Researcher: The target is the C-terminal domain-containing protein of the GreA/GreB transcription elongation factor family, from Gammaproteobacteria: MRHPFFFRGRPIDYACVISRVENLAAGCGLTRAAINCTIRYLDLSSGKRQVITLTQPTEANPSAGLVSILSPLGAALLSSAEQEVVGVRILGMERKLRVLDVHR

The starting nanobody is: QVQLVESGGGLVQPGGSLRLSCAASGSVSKLNEMGWYRQAPGEQRESVASMSYKGYTYYADSVKGRFTISRDNAKNTVALQMNSLKPEDTAVYYCHAVSLGRGSALEYWGQGTQVTVSS

Modelled complex:
């Protein structure tokens, strides 16, 4: 049975069946961010660009750009695609991020 | 290794126009984004305009409506048409490009070209 999947409140394209379990080592499918994807994004309030790689929590190392999918930033970017705008609260400040690139 | 070569800077009167050009050469992989930064004396370098490989654009608020970025993916060139120039646009303009790989982004910078807007 094929259903729209929701991950952290985001609908996933029904034609691309990607689940959290199936996505662990396989990458993004439709260029959506998953574990081991590299994401470049623009912080719309500061105009600054950042590059991170989504990781499972045990592999996180924020100073090296390895961001846990359970962190606020990682969770906000998980399952995002190019040109999507996601909101996240970091250090008490609401930030809007535009996804520029997703690379598996 | 990618090298960016800029051209088109110079001195222009307020209200005038300039066109900056930049070409990427070397072992050129896909450049996910090409664009322009600028830096005035005593200021931090700031993004002016950029264009993704797919054609999505970004413009700083200070230049929207006056500057137009264009890109030729086949030639790996980017250009910035700067119209209605103001003294505040005076800066060194740097071509910038990004190639996104697994786990990292590679950034490339040009040498910079001076743009001076003065009567």
């Amino acid at each position: 049975m094929r259903h729209p999947f929701f991950f952290r409140g985001r609908p996933i394209d029904y034609a691309c069946v990607i689940s959290r379990v199936e996505n662990l080592a396989a990458g993004c499918g439709l260029t959506r961010a998953a574990i081991n994807c590299t994401i470049r994004y623009l912080d719309l309030s500061s105009g600054k660009r950042q590059v991170i790689t989504l990781t499972q929590p045990t592999e996180a190392n924020p100073s090296a750009g390895l961001v846990s999918i359970l962190s606020p930033l990682g969770a906000a970017l998980l399952s995002s695609a190019e040109q999507e705008v996601v909101g996240v609260r970091i250090l008490g400040m609401e930030r809007k991020l535009r996804v520029l690139d997703v690379h598996r | 290794q990618v090298q960016l070569v800029e051209s088109g800077g110079g001195l222009v009167q307020p209200g005038g126009s300039l066109r900056l050009s930049c070409a990427a050469s070397g072992s050129v992989s896909k450049l996910n984004e090409m664009g322009w930064y600028r830096q005035a004396p005593g200021e931090q370098r700031e993004s002016v305009a950029s264009m993704s490989y797919k054609g999505y654009t970004y413009y700083a608020d200070s230049v929207k409506g006056r500057f137009t970025i264009s890109r030729d993916n086949a030639k790996n060139t980017v250009a910035l048409q700067m119209n209605s120039l103001k003294p505040e646009d005076t800066a060194v303009y740097y071509c910038h490009a990004v190639s996104l790989g697994r786990g990292s982004a590679l950034e490339y910078w040009g040498q910079g070209t001076q743009v001076t807007v003065s009567s």

How does it sit?

Modeller: All structures and binding verdicts here come from computation, not experiment. Numbering is sequential along each chain. The nanobody lies against the target's strands. Its Glu33 pairs with target Arg40 and Arg49, its CDR2 reaches target Glu82 and Gln83, and its CDR3 rests around target Thr38 and Val51.

Researcher: Binder Leu100, in CDR3, packs against target Thr38, Val51, Asp101 and His103. Should I expect Leu100Gly to boost binding?

Modeller: No, expect about the same, so the start remains the reference. Glycine holds no steady contact, but the nanobody docks differently, which may mask the loss.

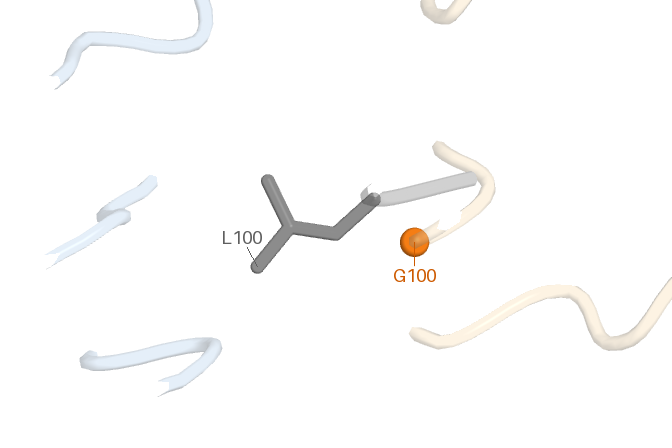
Leu100Gly, with the old binder overlaid on the new pose, in close-up colours of gray for old side chains, orange for new and blue for target residues, though none is near enough to draw here. Here and below, any dashes link polar atoms that lie close in one sampled model; the text follows the consensus of the predictions, so the two can differ.

Researcher: Ser50, in CDR2, hydrogen-bonds to target Arg49. Does the Ser50Thr mutant bind more tightly or more loosely?

Modeller: More tightly, by prediction, and it becomes the reference. The hydrogen bond persists. Threonine's methyl may steady the side chain, though the contacts show no cause.

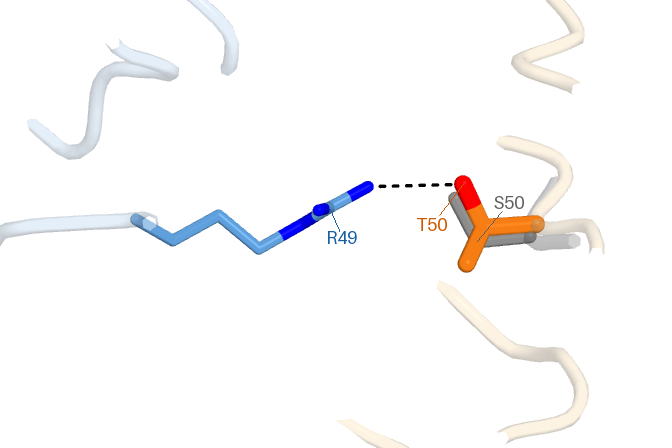
Ser50Thr beside target Arg49.

Researcher: Suppose someone swaps in Thr50Asp, Tyr56Ser and Gly101Phe. Thr50 bonds to target Arg49, Tyr56 in CDR2 leans on target Gln83, and Gly101 in CDR3 grazes target Thr38 and His103. An upgrade?

Modeller: No, a large predicted downgrade. No reliable docking emerges, and this mutant alone cannot single out a substitution.

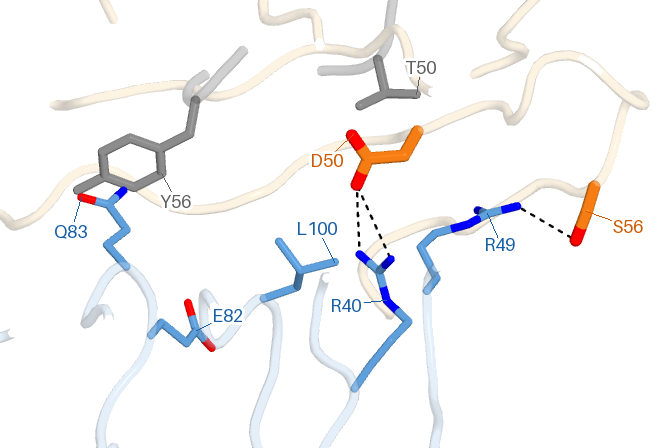
Thr50Asp and Tyr56Ser with target Arg40, Arg49, Glu82 and Gln83.

Researcher: In CDR3, Val98 packs against target Arg40, Arg102 brushes target Thr38, His103 and Arg104, and Gly103's backbone bonds to target Thr38. Should Val98Leu, Arg102Ser and Gly103His boost binding?

Modeller: No, expect a steep decline, with the placement uncertain. The loop may need glycine's flexibility at 103, but the three effects are entangled.

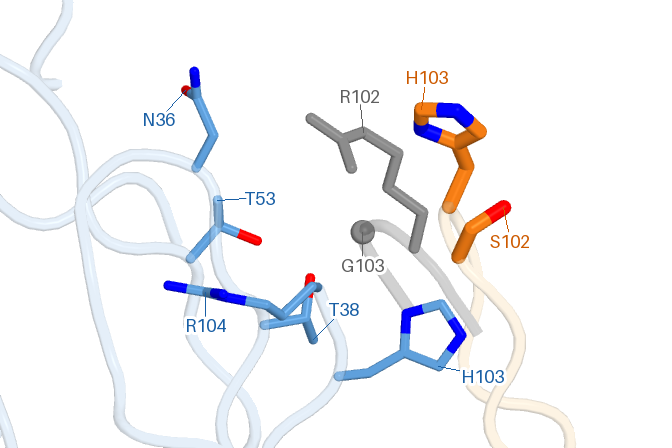
Arg102Ser and Gly103His, overlaid on the earlier pose, near target Asn36, Thr38 and His103.

Researcher: What about just Thr50Asp and Gly101Phe, changing the partner of target Arg49 and the glycine near target Thr38? Tighter or looser?

Modeller: Far looser in the prediction, again without a trustworthy pose. The failure therefore does not require Tyr56Ser.

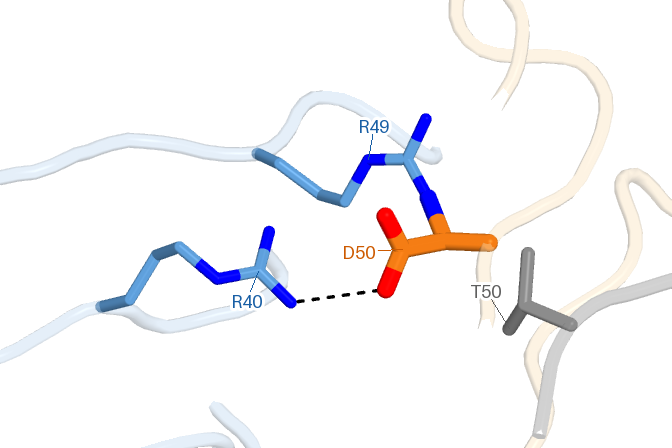
Thr50Asp with target Arg40 and Arg49.

Researcher: Consider Val98Glu, Leu100Ile and Gly101Thr. Val98 touches target Arg40, Leu100 covers target Thr38, Arg40, Asp101 and His103, and Gly101 makes glancing contact. Is that an upgrade?

Modeller: More of a wash, as modelled, so the reference stays. Glu98 forms a salt bridge with target Arg40, Ile100 keeps most of the packing, and Thr101 only skims the surface. Binder Arg102 gains packing on target Thr53 and Leu66, but Gly103 loses its backbone bond. Gains and losses may cancel.

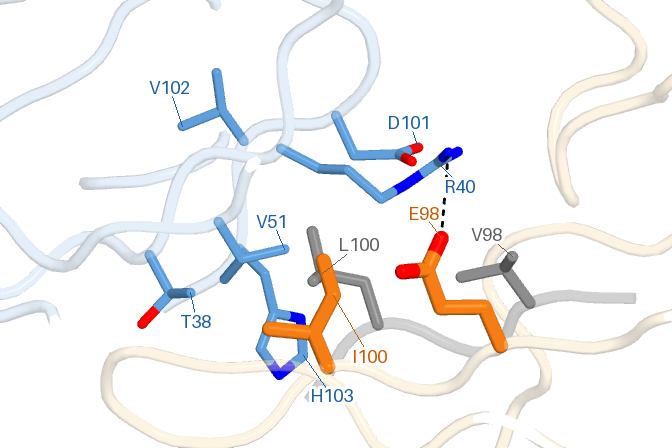
Leu100Ile and Val98Glu among target Thr38, Arg40 and His103.

Researcher: Glu33, in CDR1, bridges target Arg40 and Arg49. Should I expect a boost from Glu33Asp?

Modeller: No, expect a decline. The shorter acid keeps only target Arg40 and sits near the like charge of target Asp101. Binder Thr50, Lys54 and Gly103 also lose polar contacts, despite gains elsewhere. In this pose, glutamate's reach seems useful.

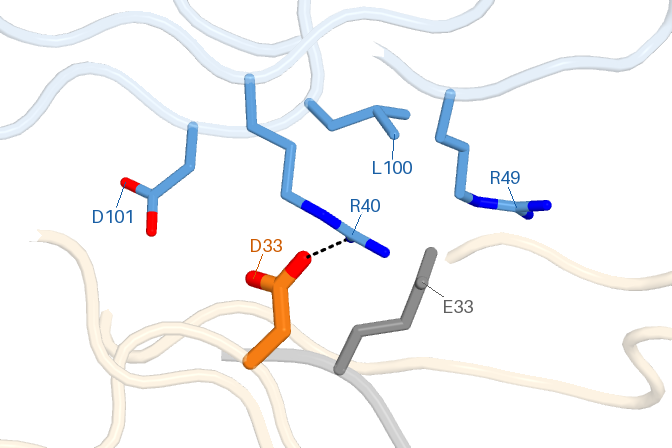
Glu33Asp with target Arg40, Arg49 and Asp101.

Researcher: Take Thr50Ser, Leu100Val and Gly101Val, at the bond to target Arg49 and the patch around target Thr38 and His103. Tighter or looser?

Modeller: Predicted to be much looser, with no dependable pose. The reversal at 50 undoes an earlier gain, and adjacent branched valines may constrain CDR3, but neither effect is isolated.

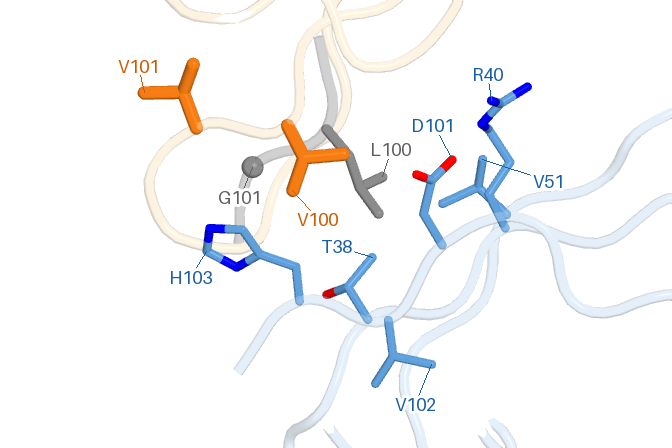
Leu100Val and Gly101Val, overlaid on the earlier pose, near target Thr38, Arg40 and His103.

Researcher: Suppose we pair Thr50Asp with Tyr56Ser, replacing the residues that touch target Arg49 and Gln83. An upgrade?

Modeller: Yes, a large predicted upgrade, and the new reference. The pose shifts. Asp50 forms a salt bridge with target Arg49, which binder Glu33 releases, while Ser56 bonds to target Glu82 and packs against it and Gln83. Binder Asn32 gains a bond to target His103. An acid facing arginine and a small donor facing glutamate plausibly both help. The earlier triple mutant differs only by Gly101Phe, implicating phenylalanine in that setting.

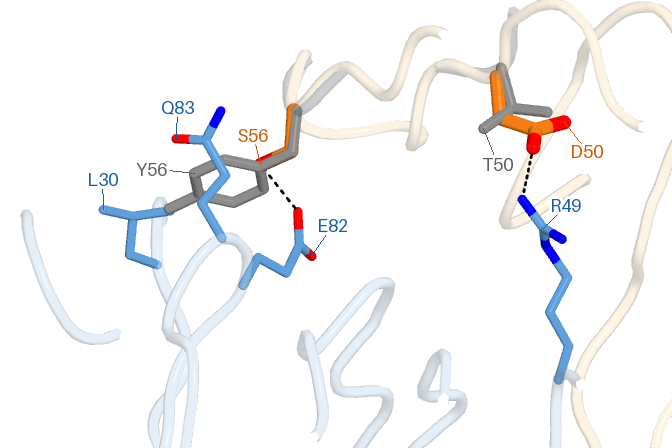
Tyr56Ser and Thr50Asp near target Arg49, Glu82 and Gln83, with the old binder overlaid on the new pose.

Researcher: Now Glu33 pairs with target Arg40 near target Asp101, Ser99 in CDR3 has no lasting contact, and Gly101's backbone bonds to target Thr38. Should Glu33Asp, Ser99Arg and Gly101Phe boost binding?

Modeller: Yes, a boost is likely, and all three carry forward. Their own contacts hardly change, but binder Asp50 adds a bridge to target Arg40 and Arg102 packs on target Thr53, while Lys54 loses a bond to target Thr31. Two of these substitutions fared badly before, so context evidently matters. With Asp50 holding target Arg49, position 33 may no longer need the reach.

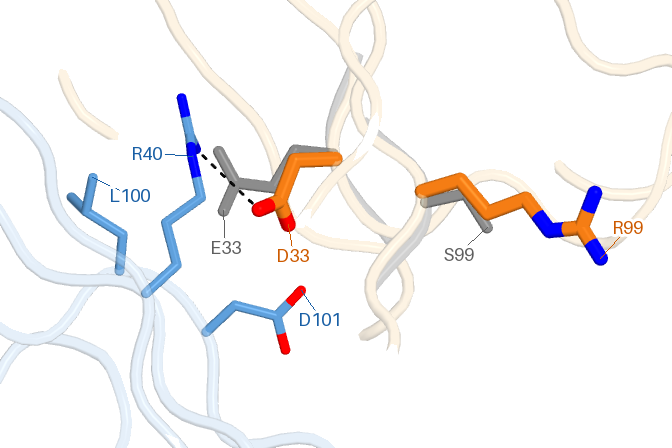
Glu33Asp and Ser99Arg with target Arg40 and Asp101.

Researcher: In CDR2, Tyr53 has no steady partner and Tyr58 packs against target Leu42 and Leu100. In CDR3, Ser104 grazes target Val51. Is the Tyr53Ser, Tyr58Phe and Ser104Gly mutant tighter or looser?

Modeller: Tighter, the prediction says, making it the reference. Phe58 packs against target Leu42 and Arg98, a spot that may suit a ring without a hydroxyl. Ser53 and Gly104 touch little or nothing. Binder Lys54 gains a bridge to target Asp101, while Phe101 loses its backbone bond. No substitution can take sole credit.

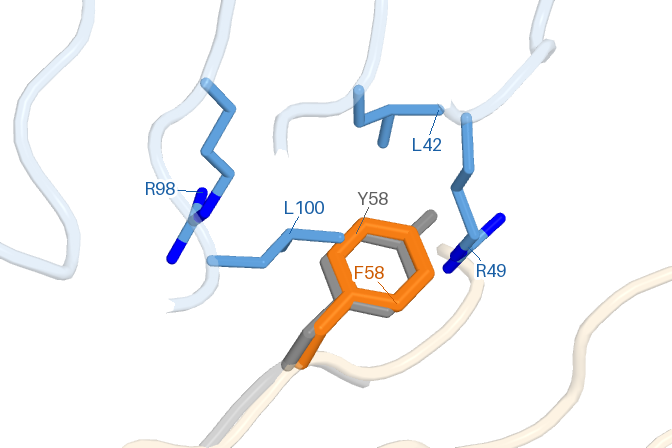
Tyr58Phe with target Leu42, Arg98 and Leu100.

Researcher: Asp50 bridges both target Arg40 and Arg49, and Lys54 bridges target Glu82 and Asp101. Arg102 pairs with target Glu59, bonds to Asn36 and packs on Thr53 and Leu66. Would Asp50Glu, Lys54Tyr and Arg102Val be an upgrade?

Modeller: No, a severe computed downgrade, with no credible docking. Removing two positive charges that face target acids is a likely cause, though the longer acid at 50 could contribute.

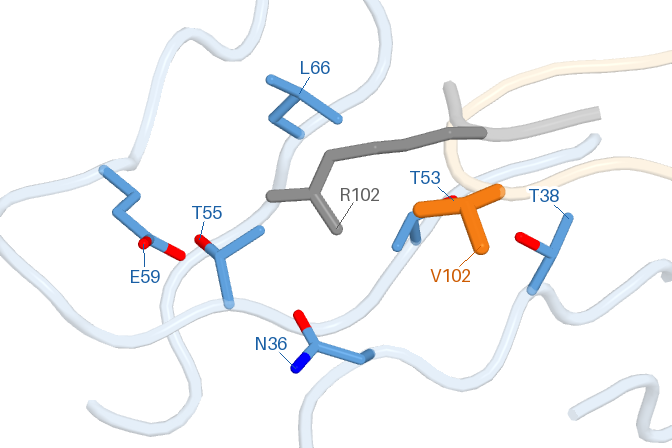
Arg102Val, overlaid on the earlier pose, near target Asn36, Thr53, Glu59 and Leu66.

Researcher: Asp33 sits between target Arg40 and Asp101, Phe101 skims target Thr38 and Thr53, and Ala105 in CDR3 rests on target Val51. Should Asp33Arg, Phe101Tyr and Ala105Trp boost binding?

Modeller: No, expect a sharp decline. Arg33 pairs with target Asp101 but faces the positive target Arg40. Tyr101 still only skims, and Trp105 spreads over target Arg40, Arg49 and Val51. Binder Ser47, Asp50 and Lys54 each lose a polar contact. Repulsion and bulk probably disturb the charge network, despite the added packing.

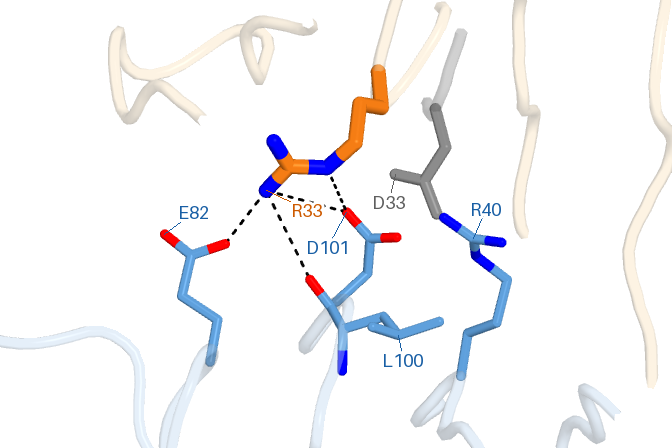
Asp33Arg with target Arg40 and Asp101.

Researcher: Thr57, in CDR2, bonds through its backbone to target Gln83. Is Thr57Ile tighter or looser?

Modeller: Neither; it is predicted to bind about as well, and the reference stands. The backbone now bonds to target Arg98. The side chain may matter little because the main chain makes the contact.

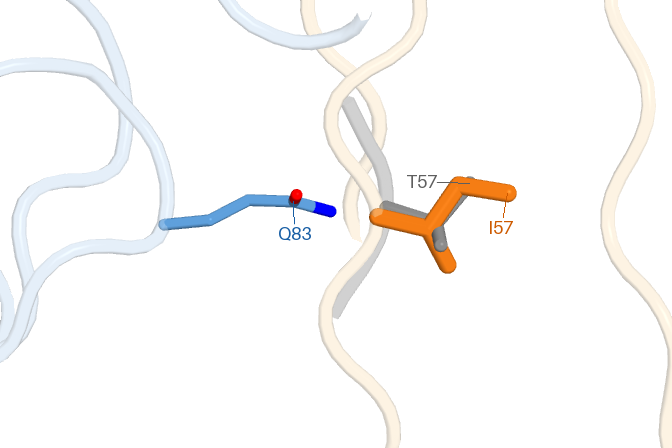
Thr57Ile beside target Gln83.

Researcher: Leu100 packs against target Arg40, Val51, Asp101 and His103, while Phe101 touches only lightly. Suppose Leu100Ala and Phe101Ala go in. An upgrade?

Modeller: No, a major predicted downgrade, leaving the pose unresolved. This arrangement may depend on leucine's packing, whereas the starting design could dock another way with glycine there. Phe101 might also shape the loop.

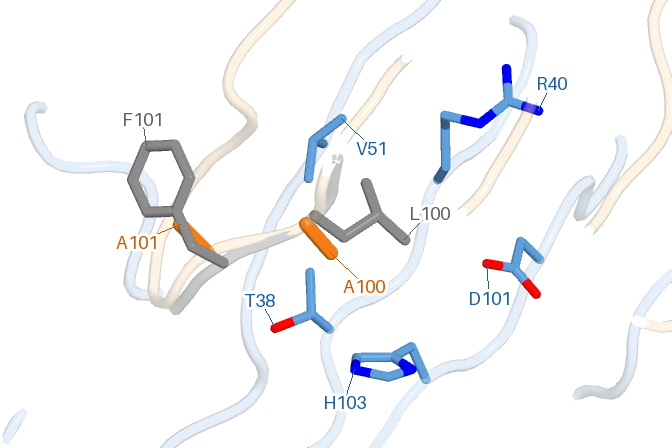
Leu100Ala and Phe101Ala near target Thr38, Arg40, Val51 and His103.

Researcher: Asp33 pairs with target Arg40, and Ser56 bonds to target Glu82. Should restoring the originals, through Asp33Glu and Ser56Tyr, boost binding?

Modeller: No, expect a decline. Glu33 keeps its salt bridge, but Tyr56 packs against target Glu82 and Gln83 without the hydrogen bond, and binder Asp50 loses target Arg40. The shorter pair seems to fit this pose better.

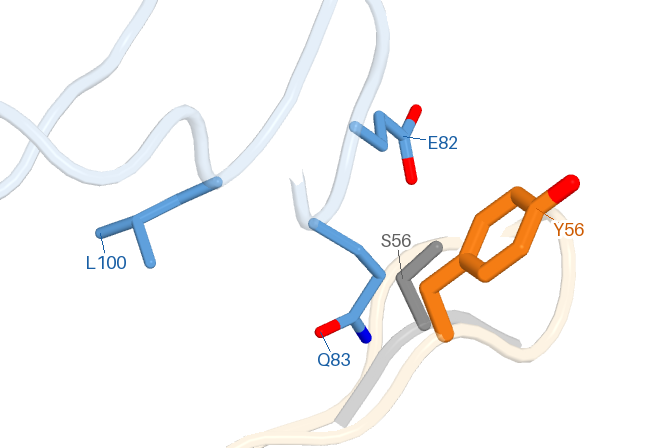
Ser56Tyr with target Glu82 and Gln83.

Researcher: Ser52, in CDR2, bonds to target Glu82, Gly103's backbone bonds to target Thr53, and Ala105 touches target Val51. With Ser52Lys, Gly103Leu and Ala105Ile, is binding tighter or looser?

Modeller: Much looser by prediction, and no convincing pose appears. Lysine could complement target Glu82, but all three substitutions enlarge small residues near the target, so crowding is plausible.

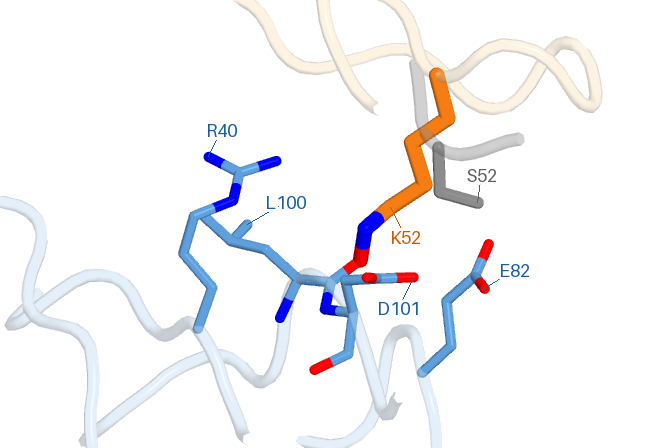
Ser52Lys near target Arg40, Glu82 and Asp101.

Researcher: Which design is best overall?

Modeller: The reference carrying Glu33Asp, Ser50Asp, Tyr53Ser, Tyr56Ser, Tyr58Phe, Ser99Arg, Gly101Phe and Ser104Gly. It is predicted to bind far better than the start, with a confidently modelled interface: QVQLVESGGGLVQPGGSLRLSCAASGSVSKLNDMGWYRQAPGEQRESVADMSSKGSTFYADSVKGRFTISRDNAKNTVALQMNSLKPEDTAVYYCHAVRLFRGGALEYWGQGTQVTVSS

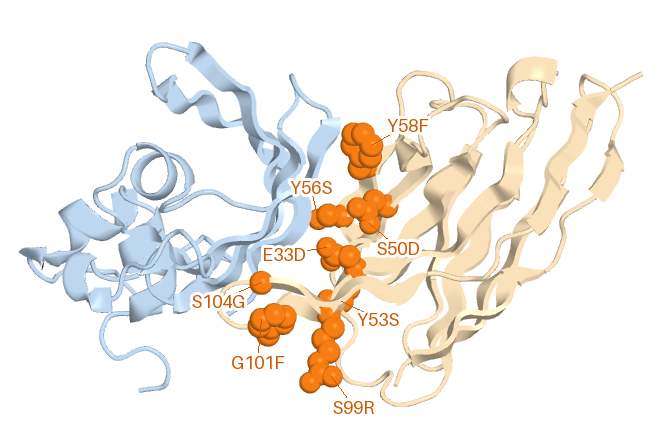
The final complex, with the target pale blue, the binder pale orange and side chains differing from the start as orange spheres.

Researcher: What does this target want from a binder?

Modeller: The predictions favor matched charges: aspartates at binder positions 33 and 50 facing target Arg40, with Asp50 also holding target Arg49, plus Lys54 facing target Glu82 and Asp101, and Arg102 facing target Glu59. They favor small hydroxyl donors at 52 and 56 for target Glu82, phenylalanine at 58 against target Leu42, and a leucine-sized hydrophobic side chain at 100 near target Val51 and His103.

They disfavor mutants that put positive charge at 33, strip it from 54 and 102, trim 100 and 101 together, or enlarge Gly103 or Ala105. Those lessons come from combined substitutions, so individual effects remain uncertain, and a residue disfavored in one setting may be accommodated once its neighbours change.